# Reading the interface: a nanobody against a DNA polymerase beta subunit

The residue that stands out at this site is an aspartate, the only acid in a patch made mostly of prolines, methionines and other greasy side chains. The target is DNA polymerase subunit beta from Verrucomicrobiota (possibly one domain of it), and the binder is a nanobody.

Target sequence: MLIDDRFKANAHDLCKQFGISRLYVFGSIARGEETHRSDIDFLAEFDTPSPATMPERYLGFIEEAQKRFDRPVQLMTPRMIRNPHLKRSIERDLTVIHE

Starting nanobody: QVQLQESGGGSVQAGGSLKLSCAASGRTFLIYLMGWFRQAPGQDREFVATILFQGRTFYADSVKGRFTISRDNAKNTGYLQMNSLKPEDTAVYYCAANVVDYDDDDDGYAYWGQGTQVTVSS

Backbone model:
Amino acid sequence: MLIDDRFKANAHDLCKQFGISRLYVFGSIARGEETHRSDIDFLAEFDTPSPATMPERYLGFIEEAQKRFDRPVQLMTPRMIRNPHLKRSIERDLTVIHE
Amino acid sequence: QVQLQESGGGSVQAGGSLKLSCAASGRTFLIYLMGWFRQAPGQDREFVATILFQGRTFYADSVKGRFTISRDNAKNTGYLQMNSLKPEDTAVYYCAANVVDYDDDDDGYAYWGQGTQVTVSS
Repeated sequence: MLIDDRFKANAHDLCKQFGISRLYVFGSIARGEETHRSDIDFLAEFDTPSPATMPERYLGFIEEAQKRFDRPVQLMTPRMIRNPHLKRSIERDLTVIHE
Repeated sequence: QVQLQESGGGSVQAGGSLKLSCAASGRTFLIYLMGWFRQAPGQDREFVATILFQGRTFYADSVKGRFTISRDNAKNTGYLQMNSLKPEDTAVYYCAANVVDYDDDDDGYAYWGQGTQVTVSS
């Protein structure tokens, strides 16, 4: 199972680096259905989001998470999942990684 | 702030193909999602497909297997390849997008194009 103590420790470091108060995984990784090439799907609640900071924090998290986990990474925020066409896929499988 | 312009619409016979483009311009921070909706006369606007910044895709059941959404992040352009077109695909197709910013009032898609007509004859 990919989600082990080392995974969580890396996730905690990324949350500190980018100012994330709560981080979830979802999708195939959360369901234990991943292949070795599966994307890691994250949902992140950013501290003090603003238009001035969010593009760099969003991209920076993706880049650093891809390096740490050696996998493609998808990143969502709570605002993004208010979209009903995305929400249905996400809500089934949320697993808290950091809080 | 963000302006969306669709292109590639037109008329085609059933079974044919069309490729729509959506070019985003203006002042943007990061377009995290682009999508397509369609509206036939007398009907509500219907979700077709969306694609996230990193390439994750979502499709309406009515178009799965026939339509493919893609994007070129360097060009801020999205695409919808429509194959095996049916008369029921006839509609005005709208590009939609949202950006990475802070705005609690948005519900998925903040920016919309003017629409492009797709007509599929039997």

Residue numbers count straight along each chain as shown, not by an antibody numbering scheme. The structures are computed models, and the verdicts come from predicted interface scores, not from measured affinities.

That aspartate is the target's Asp41. In the starting model the binder's Arg56, in CDR2, forms a salt bridge with it. Next to Arg56, the binder's Gln54 hydrogen-bonds to the target's Gln66 and to the backbone of Val73. CDR1 supplies Phe29, Leu30 and Tyr32, which lie against Pro51, Pro55, Tyr58, Leu59 and Met80 of the target. CDR3 covers the target's Pro49-Ser50-Pro51 loop and the nearby Met54. Each step below is compared with the working design, meaning the best one so far.

## Step 1: Asn98Gly

This substitution sits at the start of the binder's CDR3. Predicted affinity was essentially unchanged, so the working design stayed as it was. Asn98 had only grazed the target's Arg79, and Gly98 made no lasting contact at all. Little was there to lose, which probably explains the flat result.

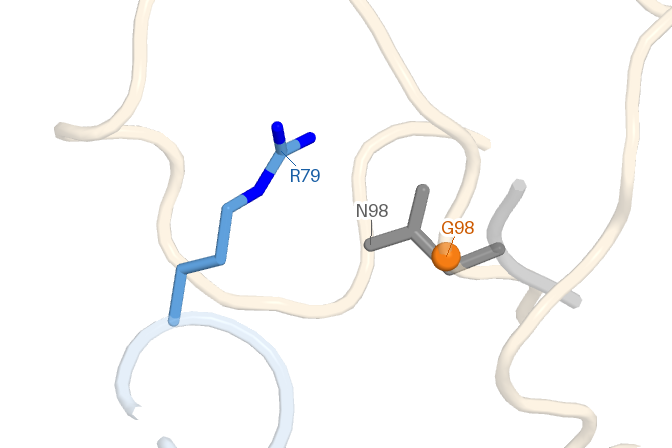
Close-up of Asn98Gly near the target's Arg79, with the old side chain in gray, the new one in orange and the target in blue. These views use one predicted model apiece and draw its polar contacts as dashes; a bond that most other predictions lack is treated as absent in the text.

## Step 2: Thr50Asp and Asp101Gly

One substitution is in CDR2 and the other in CDR3. Together they outperformed the working design in silico, and both were carried forward. Asp101 had rested on the target's Pro51; Gly101 only skimmed the loop from Pro49 to Pro51 and Met54. Thr50 had grazed Leu86, while Asp50 touched nothing consistently. The binder's Gln54 gained a hydrogen bond to the backbone of Leu75, but Val100 lost its contact with Tyr58. The contacts don't show which substitution helped.

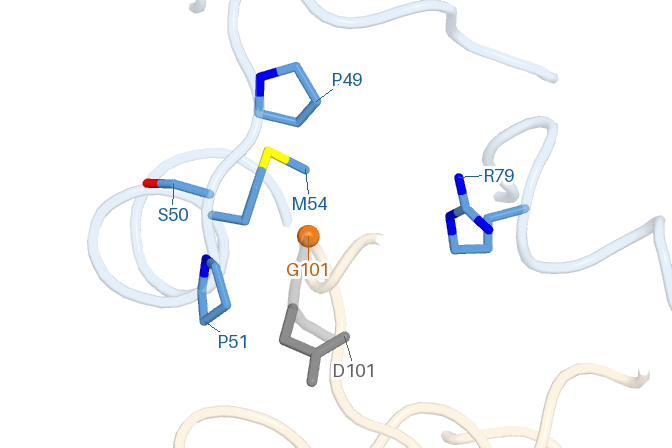
Close-up of Asp101Gly with the target's Pro49, Ser50, Pro51, Met54 and Arg79.

## Step 3: Tyr32Ser

Here a large aromatic residue in CDR1 became a small polar one. The variant was inferior by the score, and the working design was kept. Tyr32 had lain against the target's Met80. Ser32 still reached Met80, but the modelled pose shifted and Gln54 exchanged some of its hydrogen bonds for others. The likely cost was the aromatic surface that serine cannot supply.

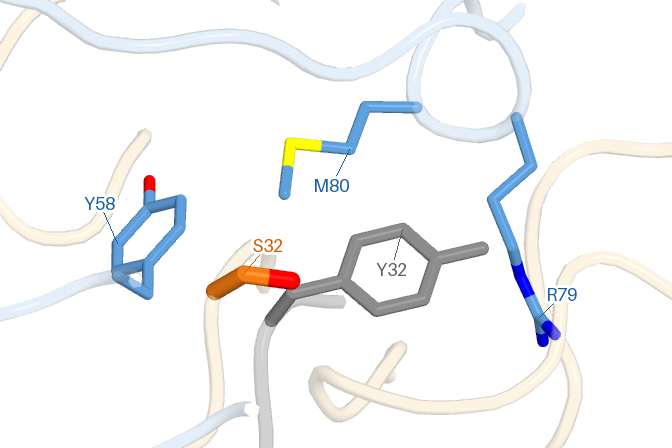
Close-up of Tyr32Ser with the target's Tyr58, Arg79 and Met80.

## Step 4: Phe29Met and Arg56Glu

This pair changed CDR1 and CDR2 at once. Predicted affinity decreased sharply, and neither substitution was kept. Met29 still covered the target's Pro51, as Phe29 had. Arg56 had been paired with Asp41, whereas Glu56 merely brushed Met76 and Leu86. Placing a negative charge where a positive one had met an acid probably hurt, although the pair was never separated.

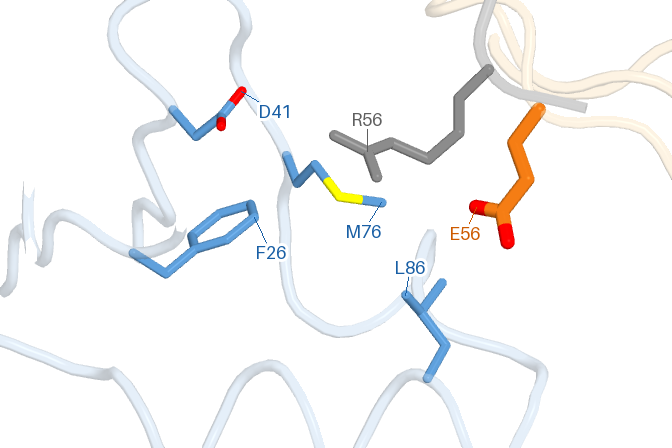
Close-up of Arg56Glu with the target's Phe26, Asp41, Met76 and Leu86.

## Step 5: Phe58Tyr

The substitution adds one hydroxyl to an aromatic ring in CDR2. It was superior by the score and became part of the working design. Phe58 had rested on the target's Leu86; Tyr58 of the binder lay against Asn83 instead. A ring with a polar end may simply suit a polar neighbor better, though no hydrogen bond was modelled there.

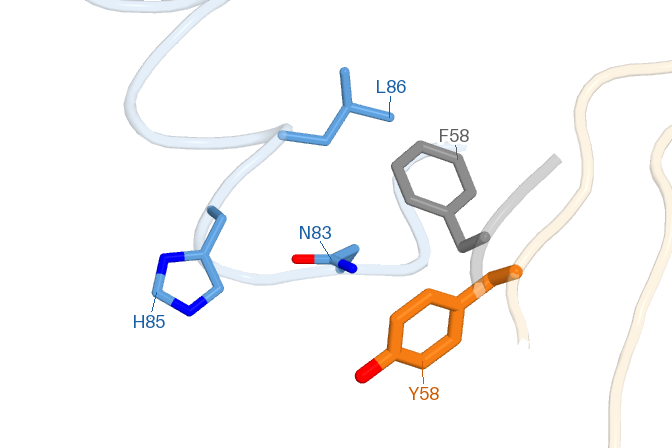
Close-up of Phe58Tyr with the target's Asn83, His85 and Leu86.

## Step 6: Val100Ile

In CDR3, a branched aliphatic side chain grew by one carbon. The variant outperformed its parent in silico, and Ile100 was carried forward. Val100 had touched the target's Met54 and Pro55. Ile100 kept both and added Tyr58, while the binder's Leu52 gained contact with Met76. The extra greasy surface plausibly accounts for the gain.

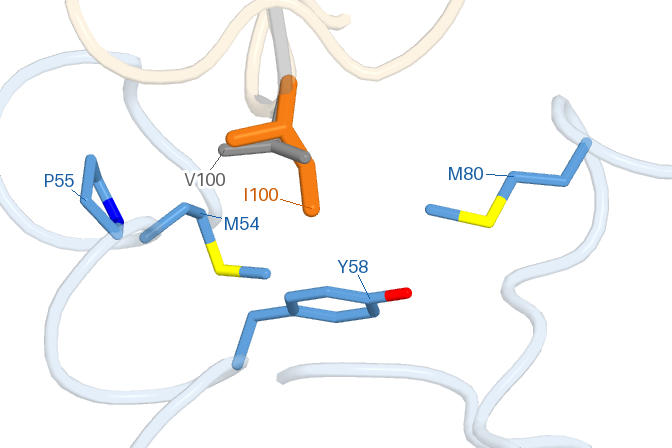
Close-up of Val100Ile with the target's Met54, Pro55, Tyr58 and Met80.

## Step 7: Tyr32Gly

This substitution removed the whole side chain at the CDR1 position already tested with serine. Predicted affinity fell by a large margin, leaving the working design unchanged. Tyr32 had covered Met80; Gly32 only skimmed Met80 and Tyr58 of the target. The pose moved, and Phe29 lost Pro51 and Ala52. As with serine, the missing aromatic ring is the likely cause.

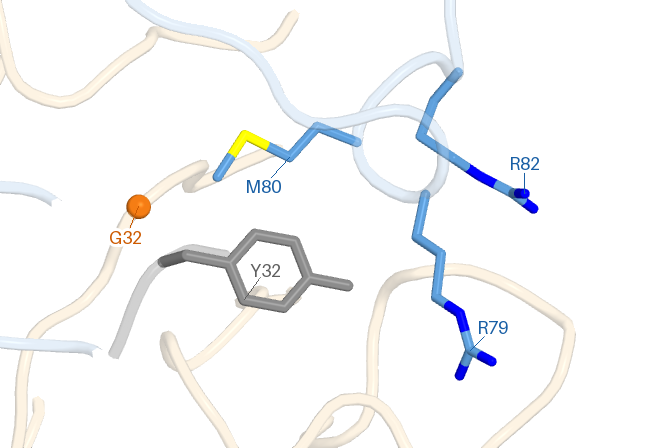
Close-up of Tyr32Gly with the target's Arg79, Met80 and Arg82.

## Step 8: Gly101Tyr and Tyr109His

Both substitutions are in CDR3. The double variant was far inferior by the score and was dropped. By this stage Gly101 shared a backbone-to-backbone hydrogen bond with the target's Ser50. Tyr101 lost it and just grazed Pro55. Tyr109 had only brushed Arg82, and His109 made no lasting contact. The pose shifted, pulling Phe29 off Pro51 and Ala52. A bulky side chain at 101 may not fit so close to the loop, but the pair leaves the blame shared.

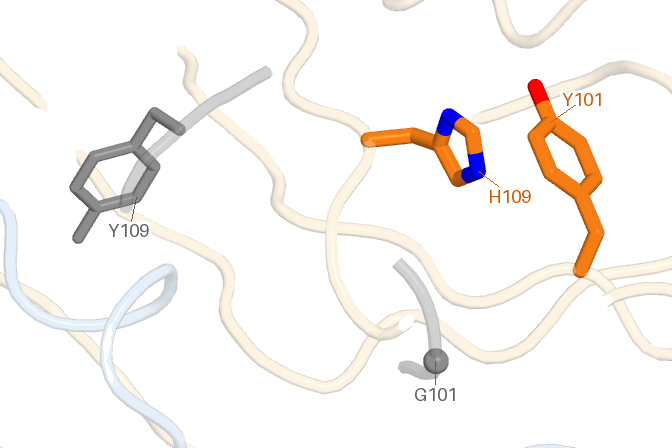
Close-up of Gly101Tyr and Tyr109His, with the old binder laid onto the new pose and no target residue close enough to be drawn.

## Step 9: Gln54Tyr

This CDR2 substitution replaced a flexible amide with an aromatic ring. It badly underperformed in silico, so Gln54 stayed. Gln54 had hydrogen-bonded to the target's Tyr58 and to the backbones of Val73 and Leu75, while also touching Ile62 and Gln74. Tyr54 kept only Gln74. The Arg56 salt bridge with Asp41 disappeared as well. Losing the amide's polar contacts is the probable reason.

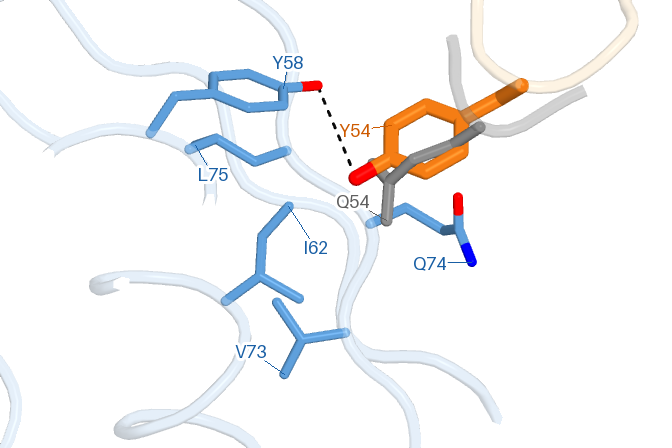
Close-up of Gln54Tyr with the target's Tyr58, Ile62, Val73, Gln74 and Leu75.

## Step 10: Tyr32Asn

Asparagine tested a mid-sized polar side chain at this CDR1 position. Predicted affinity decreased greatly, and the working design was retained. Asn32 touched both Met80 and Tyr58 of the target, one more residue than Tyr32 had. Even so, the pose shifted, Phe29 left Pro51 and Ala52, and Arg56 gained a salt bridge with Asp39. More contacts did not mean a better score; again, the aromatic ring was what had gone.

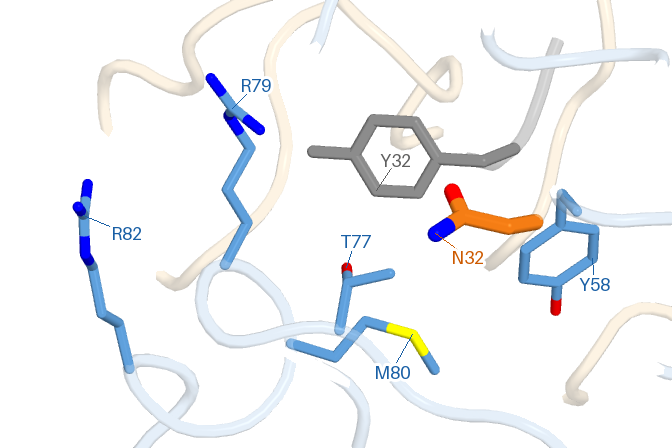
Close-up of Tyr32Asn with the target's Tyr58, Thr77, Arg79, Met80 and Arg82.

## Step 11: Phe53Ile and Gln54Ile

Two neighboring CDR2 residues both became isoleucine. The result was far inferior by the score, and neither was adopted. Phe53 had rested on the target's Leu59; Ile53 moved to Tyr58 and Met80. Ile54 touched Met76 but made none of Gln54's hydrogen bonds, and the Arg56 salt bridge was lost again. An aliphatic side chain cannot replace the amide's polar contacts, which probably contributed, though Phe53Ile may have played a part.

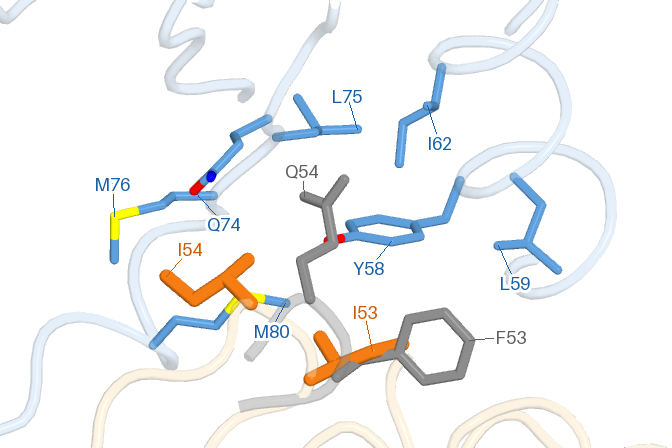
Close-up of Phe53Ile and Gln54Ile with the target's Tyr58, Leu59, Ile62, Gln74, Leu75, Met76 and Met80.

## Step 12: Tyr102Ser and Tyr109Met

This pair removed two aromatic rings from CDR3. It underperformed heavily in silico and was set aside. Tyr102 had covered the target's Pro51, while Ser102 only grazed Pro51 and Arg79. Met109 had no lasting contact, where Tyr109 had brushed Arg82. Losing a broad ring over a proline is a plausible cost, but the two substitutions were not tested apart here.

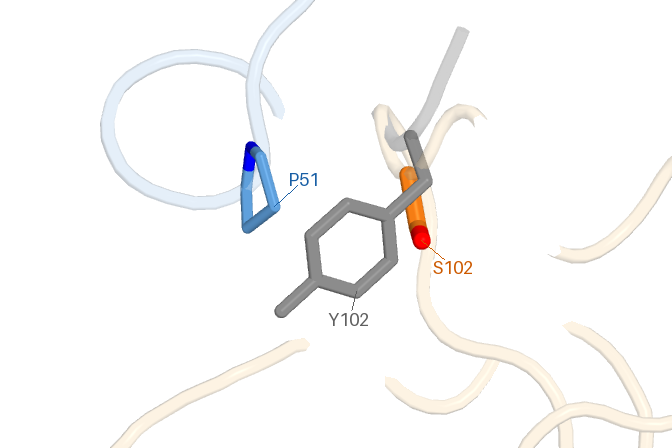
Close-up of Tyr102Ser with the target's Pro51.

## Step 13: Tyr32Thr

Threonine is small, with both a methyl and a hydroxyl group. Predicted affinity dropped steeply, so Tyr32 remained. Thr32 still touched the target's Met80, yet Phe29 lost Ala52 and Val99 lost Pro51. Like serine, glycine and asparagine, threonine lacks the aromatic ring, and that shared absence is the simplest explanation.

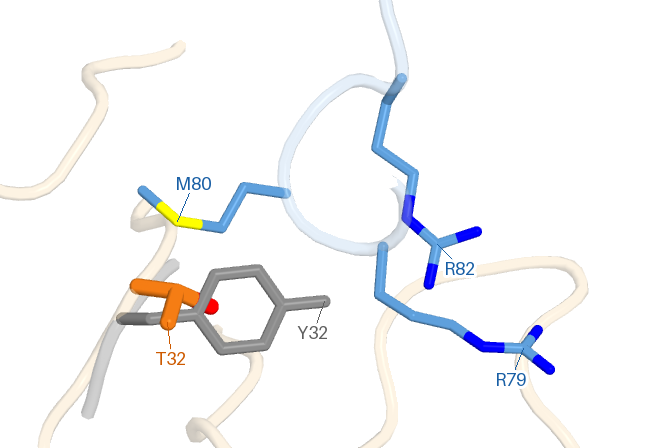
Close-up of Tyr32Thr with the target's Arg79, Met80 and Arg82.

## Step 14: Ile100Val and Gly101Leu

One substitution trimmed a CDR3 side chain and the other added one beside it. Together they were much inferior by the score, and the working design stood. Ile100 had covered Met54, Pro55 and Tyr58; Val100 only grazed Arg79. Leu101 took up Met54, Tyr58, Thr77 and Met80 of the target, but the backbone hydrogen bond to Ser50 was gone. The added bulk at 101 may have displaced its neighbor, though the pair cannot prove it.

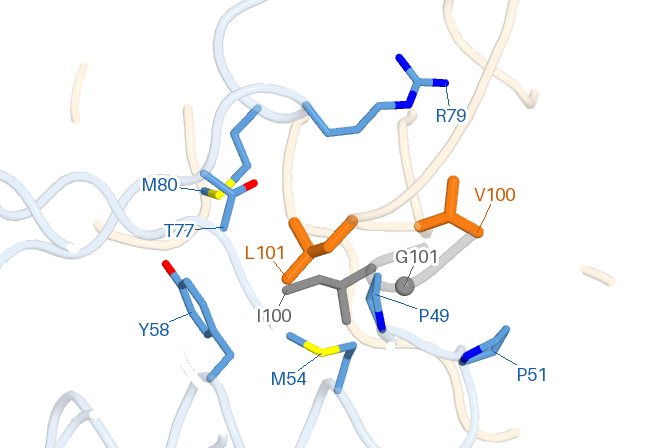
Close-up of Ile100Val and Gly101Leu with the target's Pro49, Pro51, Met54, Tyr58, Thr77, Arg79 and Met80.

## Step 15: Gly101Met

Methionine tested a long, flexible side chain at 101 on its own. It underperformed by a wide margin in silico and was not kept. Met101 rested on the target's Pro51, but the backbone bond to Ser50 vanished. Tyr102 left Pro51 for Met54 and Arg79. The new greasy contact apparently did not repay what the side chain disturbed.

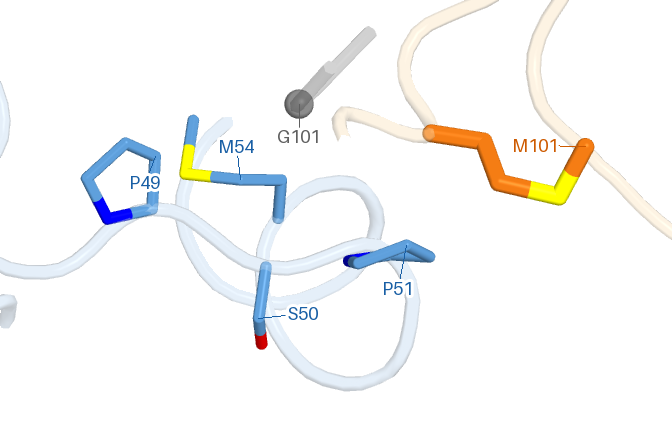
Close-up of Gly101Met with the target's Pro49, Ser50, Pro51 and Met54.

## Step 16: Gly101Trp

Here the same glycine received the largest natural side chain. Predicted affinity was greatly reduced, and Gly101 was retained. Trp101 touched Pro49, Met54, Thr77 and Arg79 of the target, a broad new contact. The hydrogen bond with Ser50 was lost all the same, as were Phe29's contact with Ala52 and Val99's with Pro51. Size again looks like the problem.

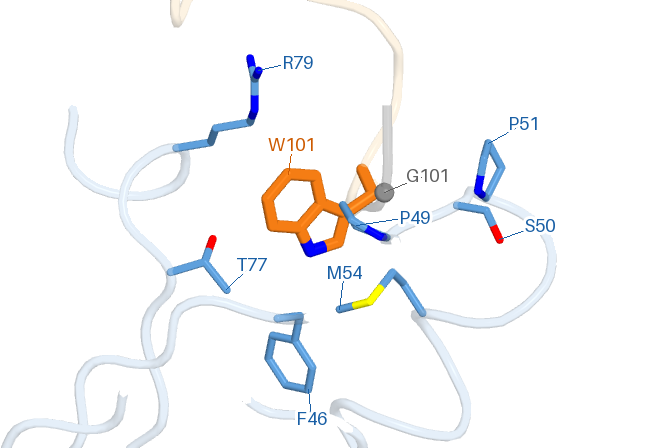
Close-up of Gly101Trp with the target's Phe46, Pro49, Ser50, Pro51, Met54, Thr77 and Arg79.

## Step 17: Tyr109Ser

This substitution tested position 109 alone. The variant was far inferior by the score, leaving the working design in place. Both Tyr109 and Ser109 merely brushed the target's Arg82, so direct contact does not explain the loss. The pose shifted: Phe29 came away from Pro51 and Ala52, while Asp50 gained a hydrogen bond to Asn83. Why the tyrosine matters remains unclear.

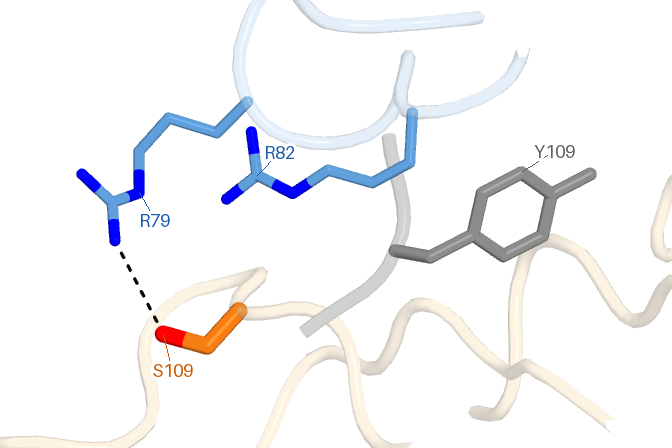
Close-up of Tyr109Ser, with the old binder laid onto the new pose, and the target's Arg79 and Arg82.

## Step 18: Gly101Asp

This put back the aspartate that the starting nanobody carried at 101. It clearly and heavily underperformed in silico, so glycine stayed. Asp101 regained Pro51 of the target, but the backbone bond to Ser50 was lost, and Phe29 let go of Pro51 and Ala52. With Asp50 still present, this isolates a benefit of Gly101 in the later design. Any side chain here may be too much.

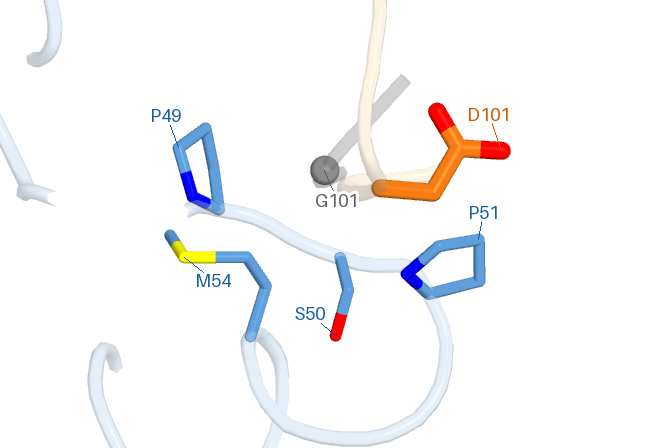
Close-up of Gly101Asp with the target's Pro49, Ser50, Pro51 and Met54.

## Step 19: Asp107Tyr and Tyr109Arg

Both substitutions lie late in CDR3. Predicted affinity fell severely, and neither was carried forward. Asp107 had only grazed the target's Arg82, whereas Tyr107 covered Pro49 and Met54. Arg109 held no lasting contact. The pose shifted and Phe29 lost Pro51 and Ala52, so the new aromatic contact did not rescue the model. The contacts do not say which substitution did the harm.

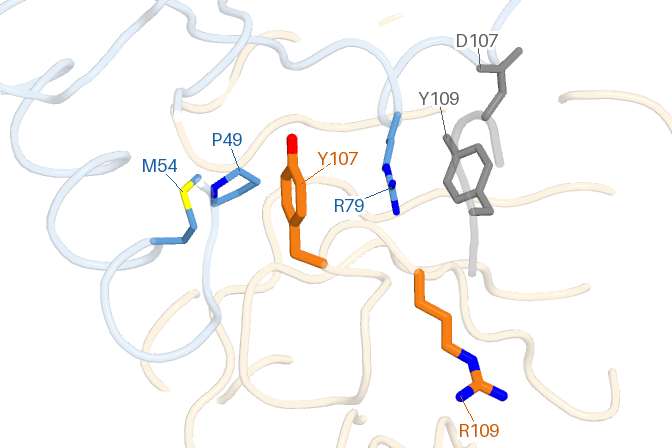
Close-up of Asp107Tyr and Tyr109Arg, with the old binder laid onto the new pose, and the target's Pro49, Met54 and Arg79.

## The best design

The best design was the one reached at step 6. It differs from the start by Thr50Asp, Phe58Tyr, Val100Ile and Asp101Gly, and was far superior to it by the score.

Final nanobody: QVQLQESGGGSVQAGGSLKLSCAASGRTFLIYLMGWFRQAPGQDREFVADILFQGRTYYADSVKGRFTISRDNAKNTGYLQMNSLKPEDTAVYYCAANVIGYDDDDDGYAYWGQGTQVTVSS

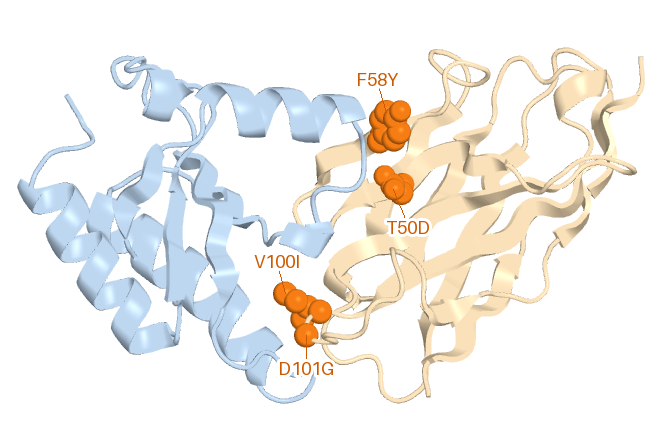
The whole final complex, with the target in pale blue, the binder in pale orange and the side chains that differ from the start as orange spheres.

## What this target wants from a binder

The predictions favor an aromatic residue at binder position 32, over the target's Met80: serine, glycine, asparagine and threonine all lost out to tyrosine. They favor a glutamine at 54, whose side chain can hydrogen-bond to Tyr58 and to the backbones of Val73 and Leu75. Tyrosine failed there alone, and isoleucine failed alongside Phe53Ile.

At 101, close to Ser50, they favor glycine. Aspartate, methionine and tryptophan each failed alone, and tyrosine and leucine failed in pairs, even when the new side chain found contacts of its own. Next door, isoleucine at 100 suits the greasy pocket of Met54, Pro55 and Tyr58, and at 58 tyrosine beat phenylalanine beside Asn83.

Other lessons are less certain. A positive charge at 56 makes sense opposite Asp41, and an aromatic ring at 102 suits Pro51, but both were tested only in pairs. Tyr109 is best left alone, for reasons the contacts do not reveal. The merit of Asp50 by itself was never isolated.

What to avoid is filling space for its own sake. Several substitutions gained contacts and still scored far worse, often as Phe29 came away from Pro51 or Ala52. For this target, the predictions favor keeping the whole arrangement over adding any single new contact.